Reading a Nanobody Interface, One Substitution at a Time

The most distinctive residue at this site is an aspartate: a negative charge at the edge of a patch made largely of proline, valine and alanine. A binder here has to satisfy that charge and also cover the greasy surface around it. The target is a YCII-related domain-containing protein from Micrococcales, and the binder is a nanobody. Everything below, shapes and outcomes alike, comes from computer prediction at the binding interface, not from measurement.

Target sequence: MSDDGRPSNLTSPDERTTSPTTDRYDESEDDMPEDDLPETVWFALQHSRGPTVPAGTAVADDPGIAEHYAFLRRRLAAGQLVAAGPLADEPGAGLTVLAVDTLDEAERLATRDDQSVVAGVLTVRVRPWRVVLRGSAR
Starting binder sequence: EVQLVESGGGLVQTGDSLRLSCAASGSFDDFTASAWFRQAPGKQRELVARVISSGSAYYADFAKVRFTISRDTAKQTVYLQMSSLRPEDTAVYYCAVVTPRIGYWGQGTQVTVSS

Folding the sequences together gives this model.
Amino acid sequence: MSDDGRPSNLTSPDERTTSPTTDRYDESEDDMPEDDLPETVWFALQHSRGPTVPAGTAVADDPGIAEHYAFLRRRLAAGQLVAAGPLADEPGAGLTVLAVDTLDEAERLATRDDQSVVAGVLTVRVRPWRVVLRGSAR
Amino acid sequence: EVQLVESGGGLVQTGDSLRLSCAASGSFDDFTASAWFRQAPGKQRELVARVISSGSAYYADFAKVRFTISRDTAKQTVYLQMSSLRPEDTAVYYCAVVTPRIGYWGQGTQVTVSS
């Protein structure tokens, strides 16, 4: 018959079950160690209107912006895209959040793979974002 | 710090050619694109052309046939070859180079095309 239906881990990632292997006497006896709880670091790509977009032209109307959309589709297909979209309070501003392993990888993707950034249609700042709390709101 | 110096402007007649040059001091290692803009009196600054490091270029409609943007990394120089100049091409021409984070601008060079 089925189990009692309780969720097994409401707040624990799988990495919490791993411990460093040591021969020390006091390994894992404390109920205080948090070394099994990994920190998630994502990378925020903050985009702004780039310097090669003509005055009076919206970034969305510059033909180079299509390369930004292609970049986002590649990140989505690779399973690296957490979320992306324009920031509604500033034309040309956007936020993309990537789940990749290192700042160097995020920088390389943001500055070399995104041809809209290469062409100066967008500028980008890449910022490591330590995910301390993650909600489930819609 | 990056500084850009444009040269090659001047007074020419309708139908003439000019080559504008933009020399950069500092390193081009991080520059991903270069561009030329122009601004006529009383108008907004407008893009003439931009070129990325791979050599691919985009031109404004008025420039597609008559102007060529190019880049010489060894000389740290960006060029705009202008041909068949017309009085409506009269403007201050500005060079720009860009990184993923910021753009740098030159002081501009005047091009005046007389009838």

Residues are numbered sequentially along each chain, not by an antibody scheme. The aspartate is the target's D62, and the binder's R50, in CDR2, forms a salt bridge with it. R50 also hydrogen-bonds to the backbone of the target's T52. Around this anchor, the binder's T32 and I52 meet V118, A33 and I52 meet A119, and L47 covers P54. In CDR3, V98 rests on P51, while P100 sits against T111 and V117 and pairs backbone to backbone with V124. Each trial below changes the best design so far.

Q: Does the T32V variant show enhanced affinity over the best design so far?
A: No, it is predicted to be greatly diminished, so T32 stays. In CDR1, T32 hydrogen-bonds to the backbone of the target's V118 and also rests against that residue. The model gives no trustworthy placement for V32, so its contacts can't be compared. Valine is close to threonine in size but has no hydroxyl, so the lost hydrogen bond is a likely reason.

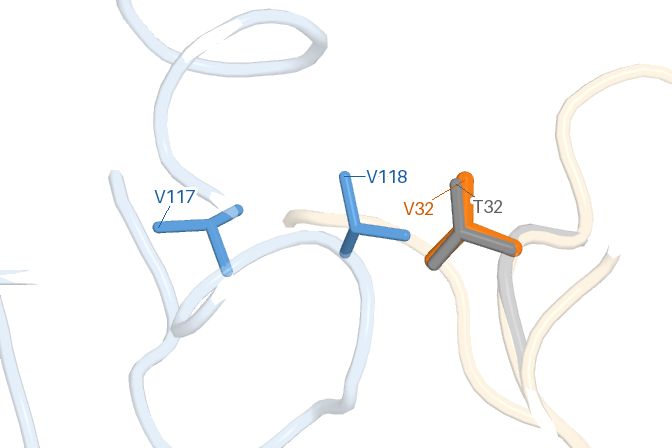
T32V near the target's V117 and V118, laid onto the earlier design's pose, with the old side chain gray, the new one orange and the target blue. Only one of the repeated predictions is pictured each time, with dashes for its possible hydrogen bonds; the description keeps to bonds found in a majority of the models.

Q: Would you expect R101Y to loosen this binder's hold on the target?
A: No, it is predicted to tighten it, and Y101 is carried forward. R101, in CDR3, lies close to the target's R125, and two positive charges repel. Y101 instead hydrogen-bonds to the target's E107 and lies against T111. Removing the charge clash while adding a polar and a packing contact probably explains the gain.

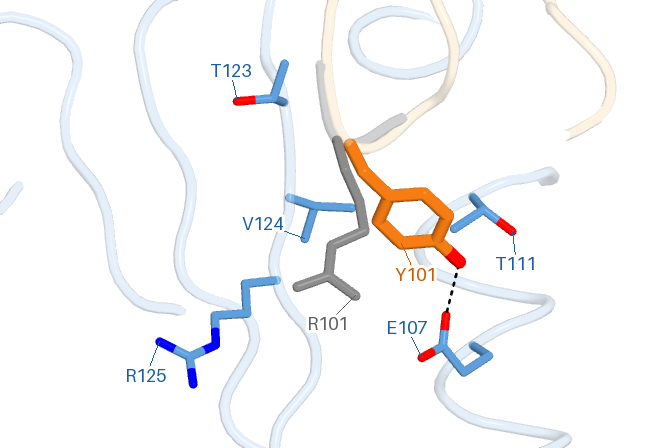
R101Y beside the target's E107, T111, T123, V124 and R125.

Q: Does V97F reduce binding to the target?
A: No, the prediction is that it increases it, and F97 is carried forward. Position 97 opens CDR3 and has no steady contact with the target, either as valine or as phenylalanine. The one recorded change is next door, where V98 now reaches T52 as well as P51. Any benefit is therefore indirect, and the contacts don't fully explain it.

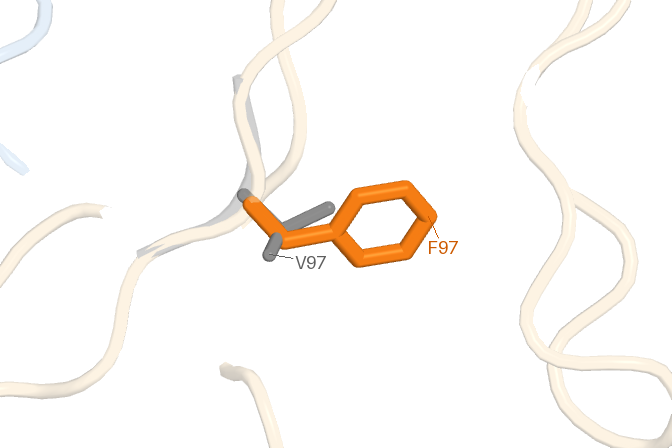
V97F, with no target residue close enough to be drawn.

Q: For my report I need a short answer, if you would be so kind: what is the expected effect of A35L together with Y58F on binding?
A: It is expected to diminish binding greatly, so neither substitution is kept. A35, in CDR1, only grazes the target's T52, while L35 presses firmly on it. Y58, in CDR2, rests on P63, and F58 loses that contact. Elsewhere, Q44 leaves A55, L47 leaves P54, and R50 gives up its hydrogen bond to the backbone of T52, though it gains A119. The bulkier leucine may push neighbors out of place, but this trial alone can't separate the two substitutions.

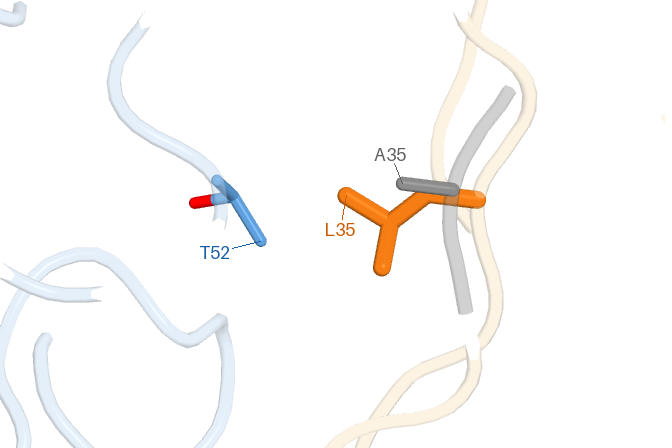
A35L against the target's T52.

Q: Does the P100V variant show enhanced affinity over the best design so far?
A: No, it is predicted to be greatly diminished, and P100 stays. This CDR3 proline touches the target's T111 and V117, and its backbone pairs with that of V124. V100 has no reliable modelled position, so the new contacts are unknown. Proline is unusually rigid, and losing that rigidity may disturb the loop.

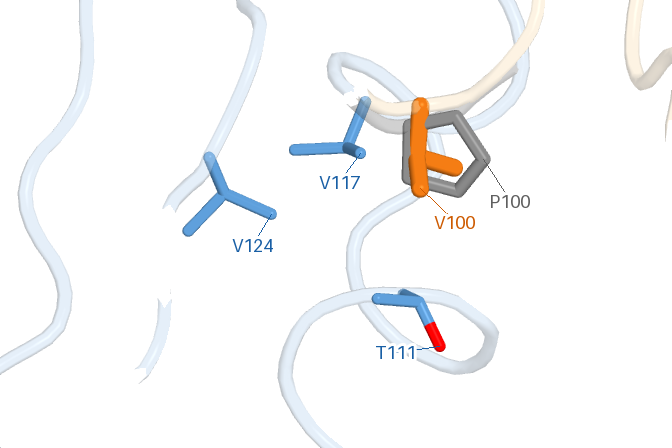
P100V near the target's T111, V117 and V124.

Q: Would you expect V98S with G103R to loosen this binder's hold on the target?
A: Yes, the prediction is that it loosens greatly, and both are dropped. V98 covers P51 and T52 on the target, and G103, also in CDR3, lightly meets P51. Neither new side chain can be placed with confidence. Polar serine suits a proline surface less well than valine does, and arginine brings bulk and charge where there was no side chain. Which matters more is not resolved.

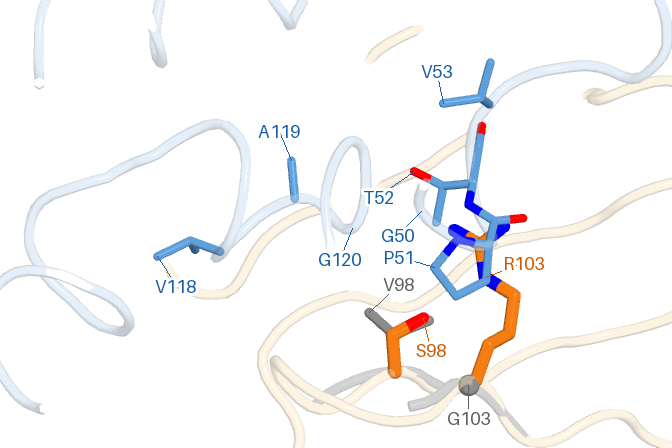
V98S and G103R laid onto the earlier design's pose, around the target's P51, T52 and V118.

Q: Does I52T reduce binding to the target?
A: No, binding is predicted to hold about level, and I52 stays. This CDR2 residue lies against V118 and A119 of the target, and T52 of the binder touches the same pair. Threonine is smaller and more polar but still has a methyl group to offer, which may be enough here.

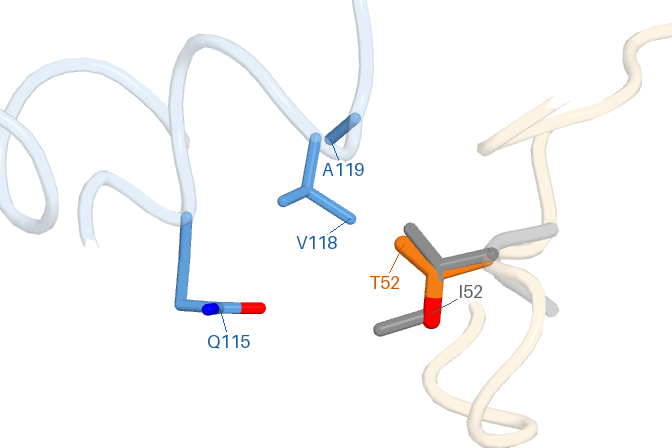
I52T beside the target's Q115, V118 and A119.

Q: For my report I need a short answer, if you would be so kind: what is the expected effect of Y101R together with I102E on binding?
A: It is expected to have almost no effect, and the best design so far is unchanged. R101 gives up the contacts with E107 and T111 and again sits near the target's R125, like charge to like. E102 keeps the light touch on P51 and T123 that I102 had, while V98 loses T52. The contacts alone would suggest a loss. The new negative charge may offset the arginine's, but the pair was not separated.

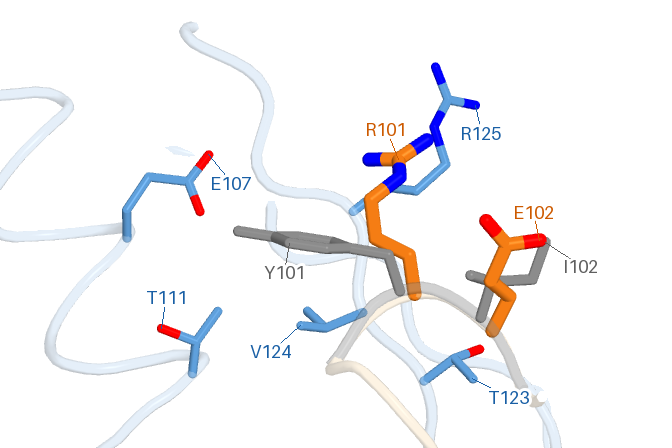
Y101R and I102E among the target's E107, T111, T123, V124 and R125.

Q: Does the variant with Y101R and G103N show enhanced affinity over the best design so far?
A: No, it is predicted to be greatly diminished, so Y101 and G103 remain. R101 has no steady contact here, so the links to E107 and T111 are gone. N103 makes a firmer contact with P51, yet Q44 loses A55, V98 loses T52, and P100 loses its backbone pairing with V124. A side chain at 103 may shift the loop, though the arginine could share the blame.

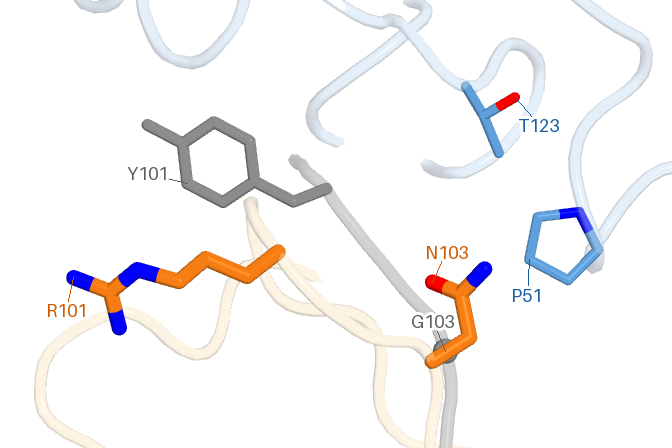
Y101R and G103N near the target's P51 and T123, with the old binder laid onto the new pose.

Q: Would you expect Y101K with G103F to loosen this binder's hold on the target?
A: Yes, greatly, according to the prediction, and neither is kept. K101 forms a salt bridge with the target's E107 but leaves T111. F103 settles on P51, while V98 loses both P51 and T52 and Q44 loses A55. The phenylalanine seems to take V98's place on the proline, so one contact is traded for another. The two effects can't be told apart.

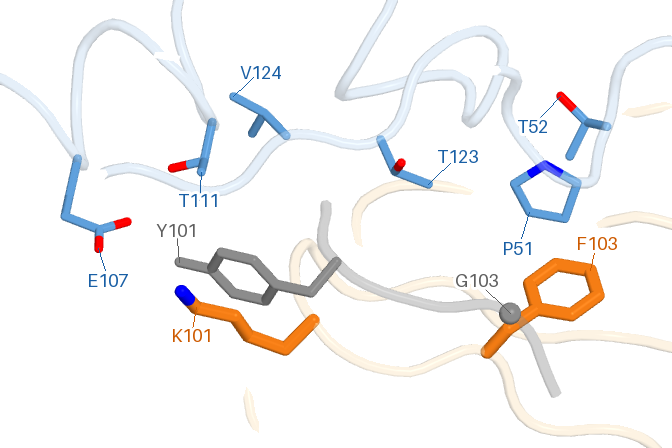
Y101K and G103F near the target's P51, T52, E107 and T111.

Q: Does Y58F reduce binding to the target?
A: No, binding is predicted to stay about the same, and Y58 remains. Tried alone, F58 rests on the target's P63 just as Y58 does. The aromatic ring appears to be what counts, with the hydroxyl adding little. This makes A35L, or its combination with Y58F, the likelier source of the earlier loss.

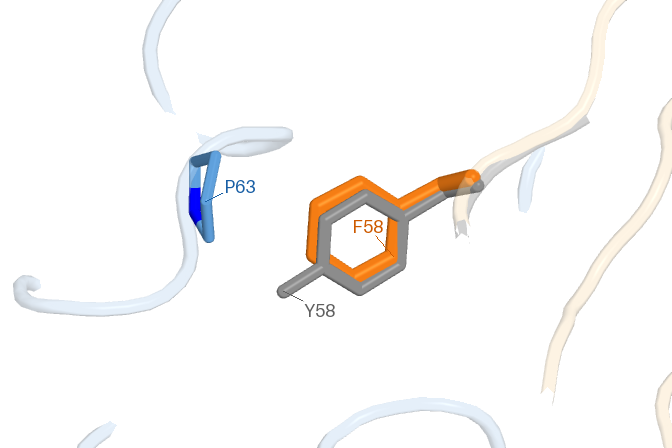
Y58F against the target's P63.

Q: For my report I need a short answer, if you would be so kind: what is the expected effect of I102L on binding?
A: It is expected to have almost no effect, and I102 stays. Both side chains lightly meet P51 and T123 of the target. Isoleucine and leucine are equal in size and equally greasy, so a level result is unsurprising.

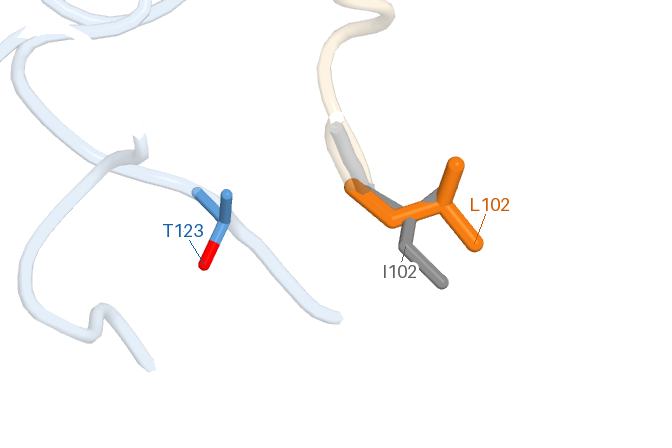
I102L beside the target's T123.

Q: Does the Y101L variant show enhanced affinity over the best design so far?
A: No, it is predicted to be plainly diminished, and Y101 stays. L101 rests against the target's R125, giving up the hydrogen bond to E107 and the contact with T111, and V98 loses T52. Leucine is greasy but can't hydrogen-bond through its side chain, which fits the loss.

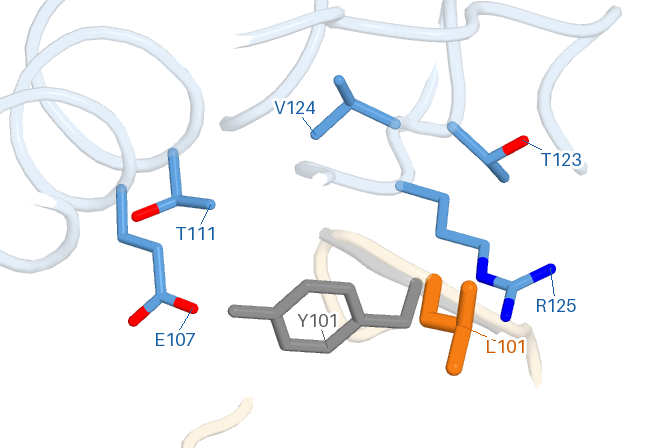
Y101L among the target's E107, T111, T123, V124 and R125.

Q: Would you expect Y58H with G103Y to loosen this binder's hold on the target?
A: Yes, the prediction is that it loosens greatly, and both are dropped. H58 still rests on P63. Y103 presses on P51, but V98 loses T52 and Y101 loses its hydrogen bond to E107. The damage appears in CDR3, which points toward position 103 without proving it.

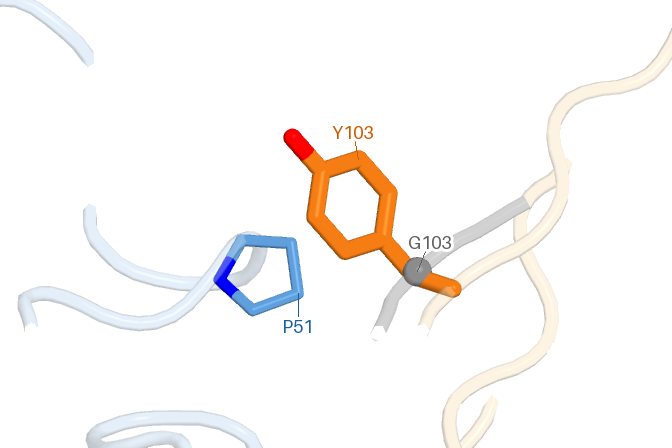
G103Y against the target's P51.

Q: Does V98A with I102Y reduce binding to the target?
A: No, it is predicted to increase it, and both are carried forward. A98 keeps P51 but gives up T52, and Y102 has the same light touch on P51 and T123 as before. Nearby, A35 now rests on T52, F37 reaches V53 and P54, and Q44 leaves A55. The smaller alanine may let the framework settle closer, but the share owed to each substitution is unknown.

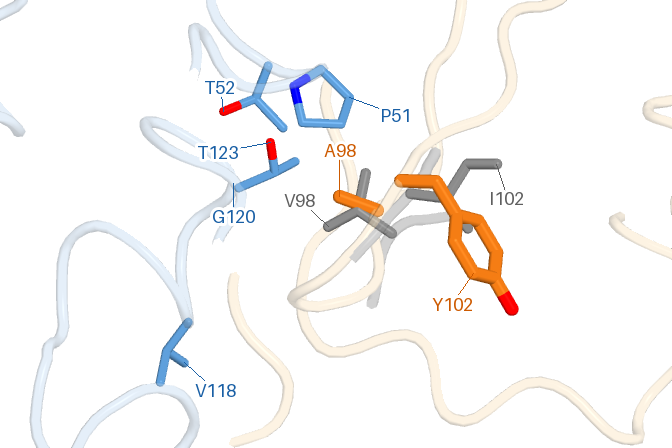
V98A and I102Y near the target's P51, T52, V118, G120 and T123.

That last variant is the overall best, predicted to bind far better than the starting design. It carries V97F, V98A, R101Y and I102Y.

Final binder sequence: EVQLVESGGGLVQTGDSLRLSCAASGSFDDFTASAWFRQAPGKQRELVARVISSGSAYYADFAKVRFTISRDTAKQTVYLQMSSLRPEDTAVYYCAFATPYYGYWGQGTQVTVSS

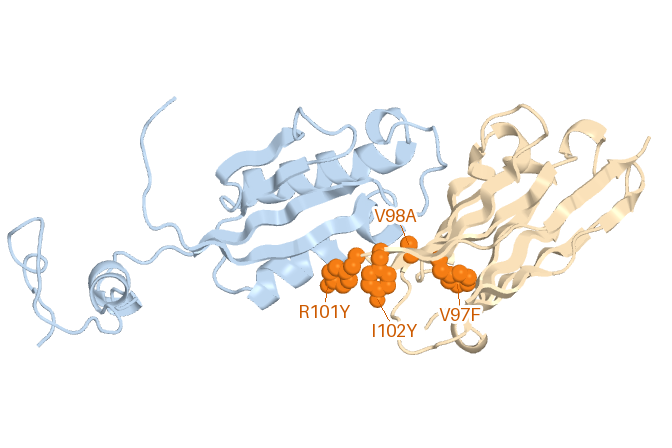
The whole final complex, with the target pale blue, the binder pale orange and the changed side chains as orange spheres.

What does this target want from a binder? The predictions favor a positive charge at 50 to meet D62, though that position was never varied. They favor a side chain at 32 that can hydrogen-bond to the backbone of V118, and proline at 100 beside T111 and V117. At 101, tyrosine serves best, reaching E107 and T111 together; leucine does worse, and arginine or lysine never improved on it, though both were tried there only alongside other substitutions. An aromatic ring suits 58, over P63, while 52 accepts isoleucine or threonine against V118 and A119. Small, greasy residues look suitable at 98, facing P51, and position 102 is tolerant.

Some cautions are less certain. Every side chain put in place of G103 came with a large predicted loss, but always with a partner, so keeping glycine is the prudent choice. Leucine at 35 is also best avoided, since A35 lies close to T52 and has little apparent room to grow.